# Mutating a minibinder against a DUF4440 protein

The binder covers a surface of helix, strand and loop on a DUF4440 domain-containing protein from Enterobacterales. Exposed hydrophobic side chains lie there among several aspartates.

Target sequence: MLIDTLIDLEQSLHFDKRNNREWLESILHPDFKEIARSGRMVTRAETIESLANEMSPQPLLSFDYRLALVEEKCALLNYQTSQVDGSQAALRASMWVLTDAGHWQLFFHQGTPTAEVD

Starting binder: SESPRAYRRRVNEAALEELRKQLGEYREPVAEGGDPKRIARLAAIIEILVEGLMKDPEFRARVREALQ

A model of the two together, with the target as the first chain:
């Protein structure tokens, strides 16, 4: 199912594979941008450098995925993340676009810290 | 809002699901890539997941089962 495909791609950015520069260059759209938890706009190049240079990447847990297929080649993925201990909870939105070659690429991402889950 | 226990349970269910996936990647792809750095990173991720899950008594038996 499409949602499972997009979850796998999203989670590749949460675990070991996010350290792989060639992988990042393959799944990040050329015009990719994100808004960091701090509220700063982060460019594609900045994201790649930050992830590829991580020395000890901490796994990011994700759950409660919802898919909205805005159009045939444009998908909005909403979900929640936390650290393994449950801290640093955030709500996230990712926009994935399907290229003419048939590959999904991440076009936009934003994580917004949540105050508490209870 | 969600109770702290219910939230903890959701986090730990996600962590357990990821632990199973990471163990599969660790056990089978030892021959696949042969990259010692990747194997070490997978082991470190698995350790972080196990450590977090073992703090919750409700999940201890399931973690031990996954590690077998």
């Amino acid at each position: 199912m499409l949602i499972d495909t997009l979850i796998d791609l999203e989670q590749s950015l949460h675990f070991d594979k996010r350290n792989n520069r060639e992988w990042l260059e393959s799944i990040l759209h050329p015009d990719f941008k994100e808004i960091a938890r701090s509220g700063r706009m982060v460019t594609r190049a900045e994201t790649i450098e930050s992830l590829a240079n991580e020395m000890s990447p901490q796994p990011l847990l994700s759950f409660d995925y919802r898919l909205a297929l805005v159009e045939e080649k444009c998908a909005l993925l909403n979900y929640q993340t936390s650290q393994v201990d449950g801290s640093q909870a955030a709500l996230r939105a990712s926009m994935w676009v399907l290229t003419d070659a048939g590959h999904w690429q991440l076009f936009f991402h934003q994580g917004t810290p949540t105050a508490e889950v209870d | 809002s969600e109770s702290p226990r219910a939230y903890r349970r959701r986090v730990n269910e996600a962590a357990l699901e990821e632990l199973r996936k990471q163990l599969g990647e660790y056990r089978e792809p030892v021959a696949e890539g042969g990259d010692p750095k990747r194997i070490a990173r997978l082991a470190a991720i698995i350790e972080i997941l196990v450590e977090g899950l073992m703090k919750d008594p409700e999940f201890r038996a399931r973690v031990r089962e996954a590690l077998q």

The binder's first helix runs across the target's Phe15, Leu61, Phe63 and Gly86, while its third meets Phe15, Asp16, Pro59 and Val84. All structures and outcomes here are computed, and no affinity is measured. Each mutant alters the current lead, initially the starting binder, and is compared with it.

## A15M

What happens when methionine replaces the binder's Ala15, in the first helix?

Result: The mutant ranks far worse and is dropped. Ala15 rests against the target's Leu61, whereas the methionine version cannot be placed reliably. The gap probably accommodates little more than a methyl group.

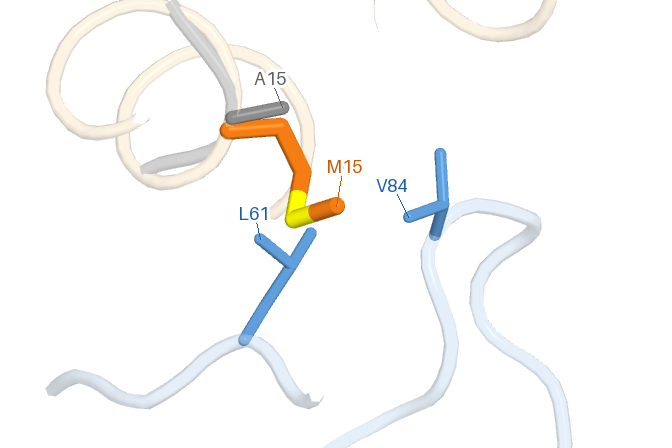
A15M overlaid on the earlier pose, with the old side chain gray, the new one orange and the target's Leu61 and Val84 blue. These views use one predicted model apiece and draw its polar contacts as dashes; only those that persist from model to model count as bonds in the text.

## G52E

How does glutamate compare with the binder's Gly52, in the third helix?

Result: Predicted affinity rises, and G52E becomes the current lead. Glycine only grazes the target's Val84, while glutamate lies against Val84 and Asp85. The binder's Leu49 also gains contact with target Val84, and its Glu18 with target Leu61. Added packing and better helix propensity may outweigh bringing two acids together.

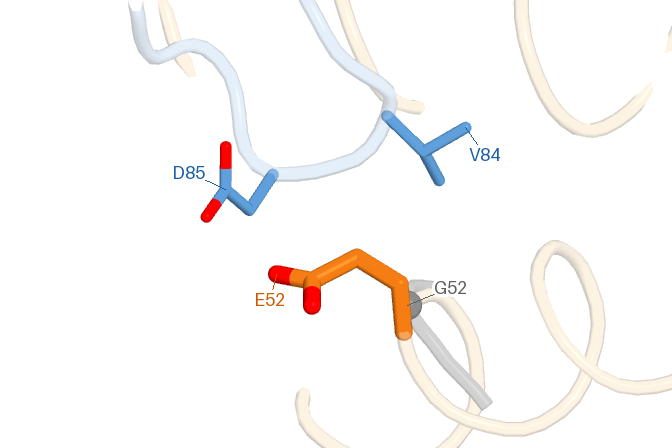
G52E beside the target's Val84 and Asp85.

## V30A

What follows from trimming the binder's Val30, in the second helix, to alanine?

Result: This mutant comes out far behind in the prediction, with no dependable binding pose. Val30 has no lasting target contact, so the interface offers no explanation. It may support the binder's own fold.

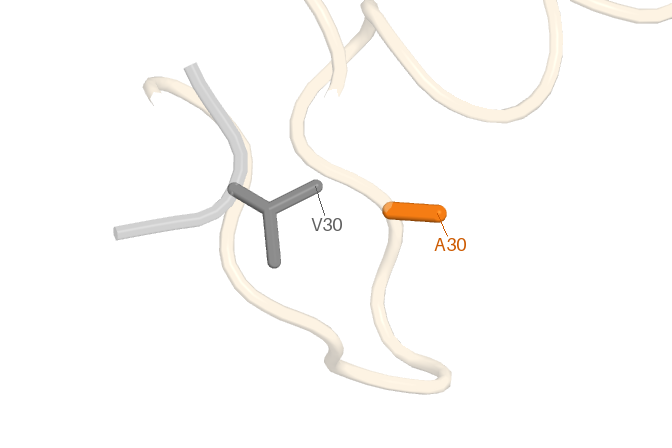
V30A overlaid on the earlier pose, with no target residue close enough to draw.

## G24A

Does alanine in place of the binder's Gly24, in the first helix, change anything?

Result: The ranking holds about level, and glycine stays. Neither residue consistently touches the target. A new contact between binder Ala44 and target Pro57 brings no clear advantage.

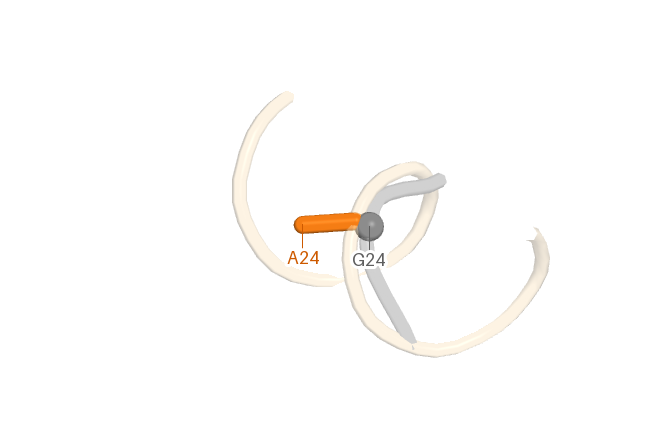
G24A, with no target residue close enough to draw.

## E52R

What if the binder's Glu52 becomes a positively charged arginine?

Result: Predicted affinity falls sharply, so Glu52 remains. Glutamate lies against the target's Val84 and Asp85, but arginine yields no trustworthy pose. Although it could in principle pair with Asp85, it may be too long for this spot.

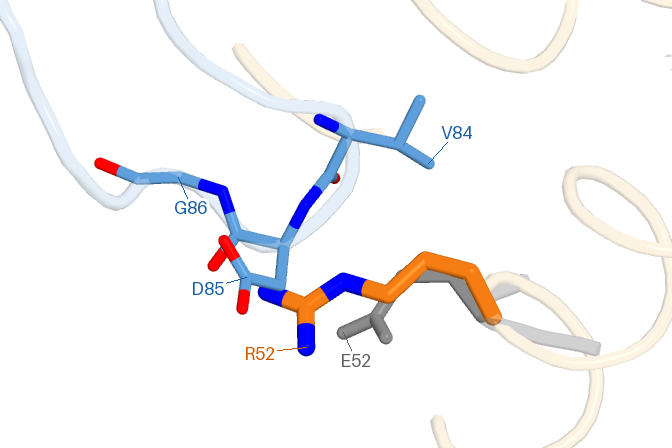
E52R overlaid on the earlier pose, near the target's Val84, Asp85 and Gly86.

## K21L

How does leucine fare in place of the binder's Lys21, in the first helix?

Result: The two designs rank about the same, and lysine stays. Leucine gives up the hydrogen bond to the target's Gln11 and finds no steady partner. That bond seems to contribute little, as is common where water competes.

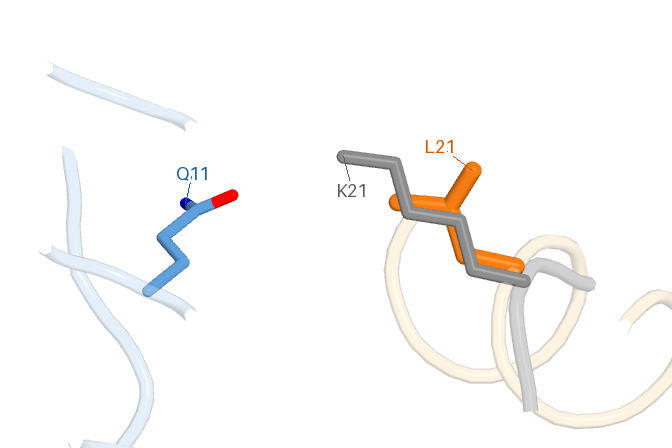
K21L beside the target's Gln11.

## L42F

What does phenylalanine do at the binder's Leu42, in the third helix?

Result: The mutant ranks far worse and is set aside. Leucine sits against the target's Asp16, which the ring only brushes, and binder Gln22 loses target Phe15. The rigid ring may disturb how the helices fit together.

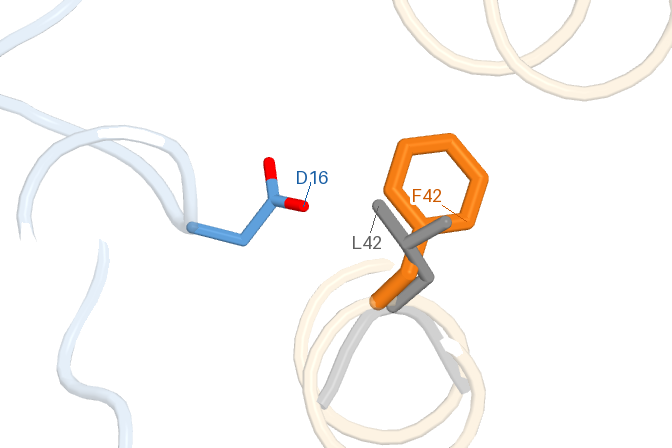
L42F beside the target's Asp16.

## I45L

Does it matter whether the binder's Ile45, in the third helix, becomes its isomer leucine?

Result: Predicted affinity is essentially unchanged, and Ile45 is retained. Leucine keeps the target's Phe15 and Pro59 but lets go of Asp16 and Pro57. The binder's Gln22, Arg41 and Leu42 also shed contacts. Hydrophobic cover over target Phe15 and Pro59 may be what counts most.

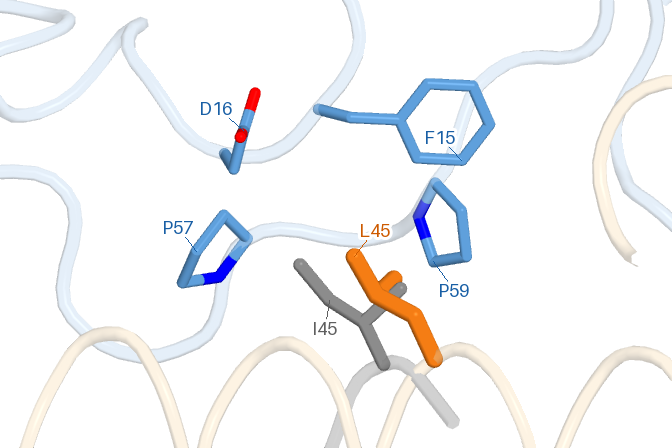
I45L among the target's Phe15, Asp16, Pro57 and Pro59.

## R41E

What is the effect of reversing the charge of the binder's Arg41, in the third helix?

Result: The prediction is close to a tie, so arginine stays. Arg41 leans on the target's Asn19, while glutamate has no stable contact. The binder's Gln22, Leu42 and Ile45 lose contacts too, but its Ser1 and Arg10 gain hydrogen bonds to target Asp118 and Gln80, respectively. These shifts may offset each other.

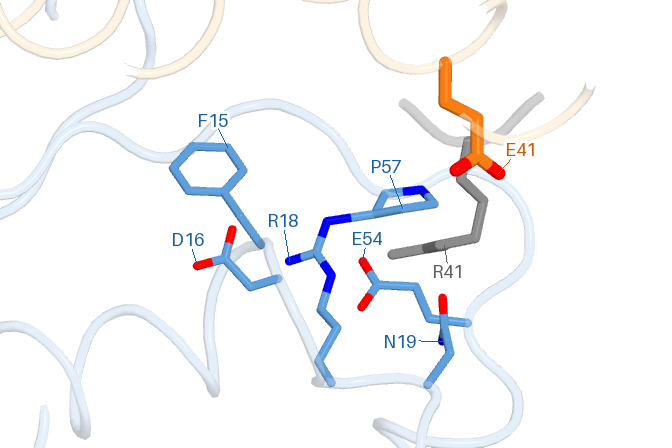
R41E near the target's Phe15, Asp16, Arg18, Asn19, Glu54 and Pro57.

## E52W

How does the design respond to tryptophan at the binder's Glu52?

Result: It ranks far worse, and glutamate is kept. The packing against the target's Val84 and Asp85 gives way to an uncertain pose. As with arginine, excess size is a plausible cause.

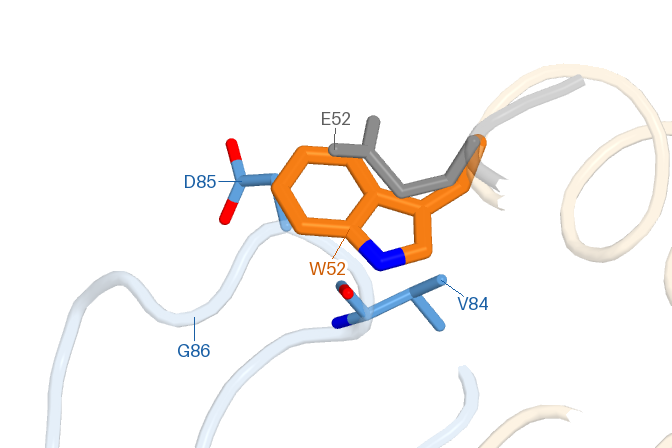
E52W overlaid on the earlier pose, near the target's Val84, Asp85 and Gly86.

## L42A

What happens if the binder's Leu42 shrinks to alanine?

Result: Predicted affinity drops steeply, leaving Leu42 in place. Alanine no longer reaches the target's Asp16, and the binder's Arg38 loses its salt bridge to that residue. Binder Glu18 and Gln22 also part from target Leu61 and Phe15, respectively. Since both smaller and larger replacements rank poorly, leucine's shape probably helps position its neighbours.

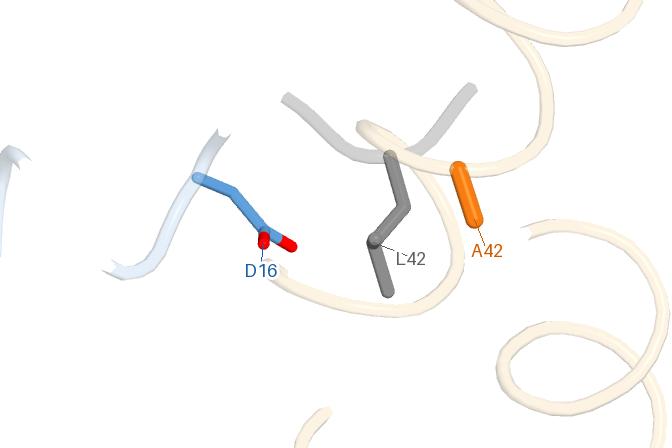
L42A beside the target's Asp16.

## E18A

Where does replacing the binder's Glu18, in the first helix, with alanine leave the design?

Result: It comes out ahead in the prediction and becomes the current lead, carrying G52E/E18A. Glutamate touches the target's Phe15 and Leu61, and alanine only Phe15. Binder Ile45 also loses target Pro57. Removing a bulky, charged group from a hydrophobic patch may be worth more than the contacts surrendered.

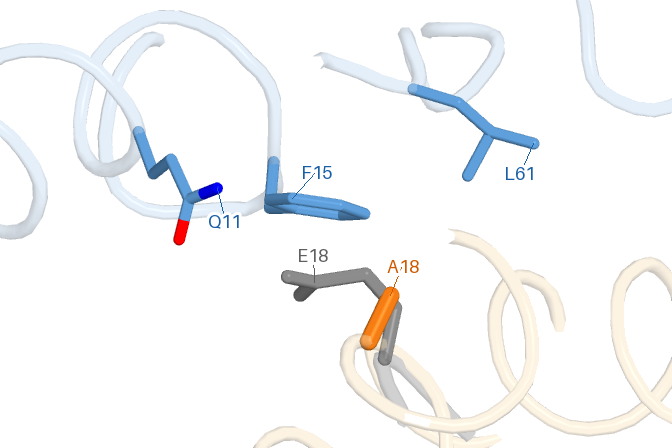
E18A near the target's Gln11, Phe15 and Leu61.

## A18L

How does a larger hydrophobic residue, leucine, compare with the binder's Ala18?

Result: The mutant ranks far worse, and alanine stays. Leucine adds the target's Leu61 to the existing Phe15 contact, but binder Ile45 loses target Phe15 and Asp16, and binder Arg41 no longer packs against target Asn19. The extra bulk may push the third helix away.

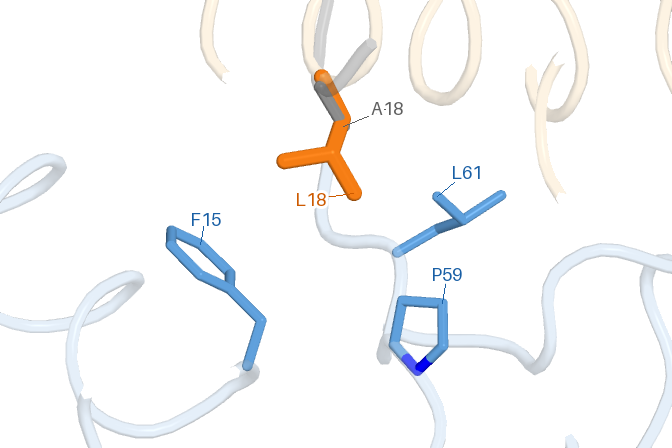
A18L near the target's Phe15, Pro59 and Leu61.

## L49W

What comes of exchanging the binder's Leu49, in the third helix, for tryptophan?

Result: Predicted affinity falls a long way, so Leu49 is retained. Leucine touches the target's Val84, while tryptophan also reaches Phe15, Pro59 and Leu61. The contacts alone do not explain the decline, though crowding is possible.

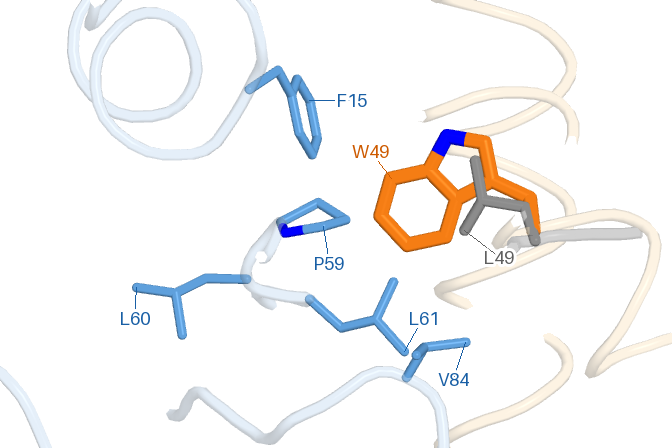
L49W among the target's Phe15, Pro59, Leu60, Leu61 and Val84.

## A18T

And what if the binder's Ala18 becomes threonine?

Result: The mutant comes out behind in the prediction, less severely than with leucine, and is dropped. Threonine keeps the target's Phe15 and adds Leu61, while binder Gln22 loses target Phe15 and binder Arg41 loses its hydrogen bond and packing with target Asn19. Glutamate, leucine and threonine all trail alanine, suggesting that space is limiting.

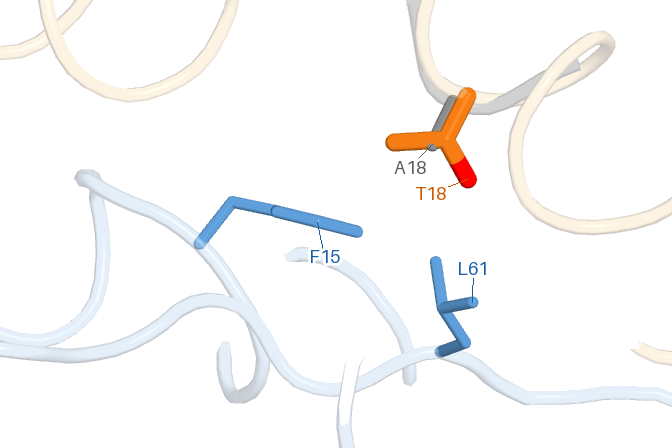
A18T beside the target's Phe15 and Leu61.

## E52Q

What changes when the binder's Glu52 becomes its neutral counterpart, glutamine?

Result: The ranking barely moves, and Glu52 stays. Both residues lie against the target's Val84 and Asp85. Considered alongside glycine, arginine and tryptophan, this suggests that moderate size matters more than negative charge.

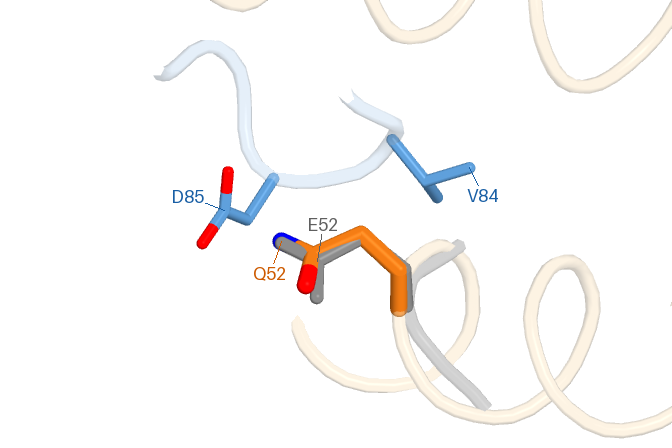
E52Q beside the target's Val84 and Asp85.

## Q22N

What does shortening the binder's Gln22, in the first helix, to asparagine do?

Result: The mutant ranks better and becomes the current lead. Asparagine preserves the contact with the target's Phe15, and binder Lys21 now touches that ring too. The shorter side chain may let the helix settle more closely around it.

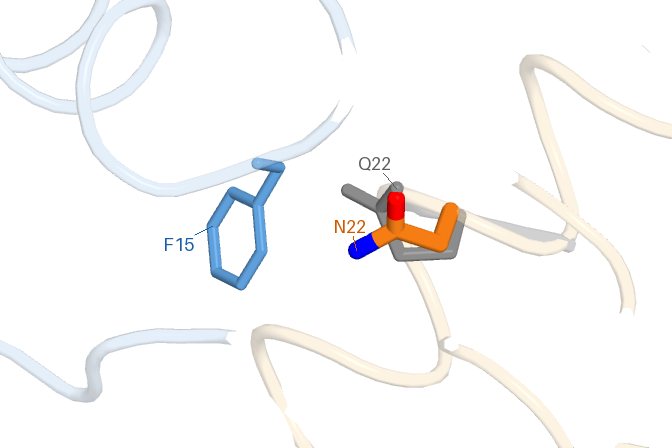
Q22N beside the target's Phe15.

## E18A/Q22N/G52E

The best design overall carries these three mutations. It ranks far better than the starting binder, and its predicted interface is confident.

Final binder: SESPRAYRRRVNEAALEALRKNLGEYREPVAEGGDPKRIARLAAIIEILVEELMKDPEFRARVREALQ

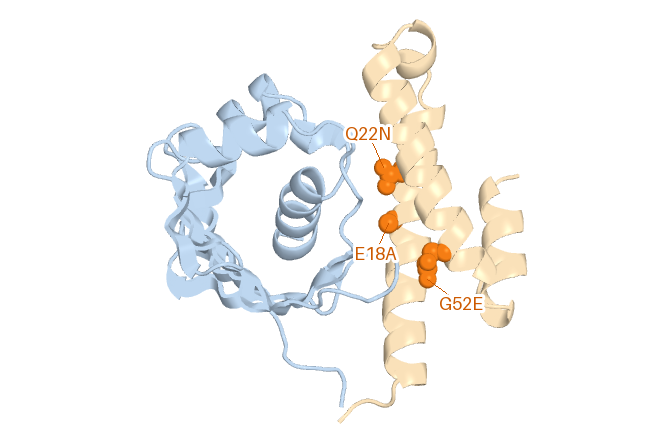
The final complex, with the target pale blue, the binder pale orange and side chains that differ from the start as orange spheres.

## What the predictions favor

On the first helix, the predictions favor compact side chains: Ala15 against the target's Leu61, and Ala18 and Asn22 against its Phe15. The binder's Tyr7 and Arg8 hydrogen-bond to the backbone of target Gly86 and Asp85, respectively. Binder Arg10 and Ala14 cover target Phe63, with Arg10 also forming a salt bridge to target Asp64. These last four binder positions are untested.

On the third helix, the predictions favor aliphatic residues: Leu42 against the target's Asp16, isoleucine or leucine at position 45 over its Phe15 and Pro59, and Leu49 against its Val84. The untested binder Ile48 also covers target Pro59 and Val84. Position 52 suits a medium-sized polar residue, glutamate or glutamine. The binder's Arg38 and Arg41 form salt bridges with target Asp16, although position 41 tolerates charge reversal and position 21 tolerates leucine.

The changes to avoid are added bulk at binder positions 15, 18 and 49, phenylalanine or alanine at 42, arginine or tryptophan at 52, and trimming Val30. In these predictions, a close fit appears to count for more than touching additional target residues.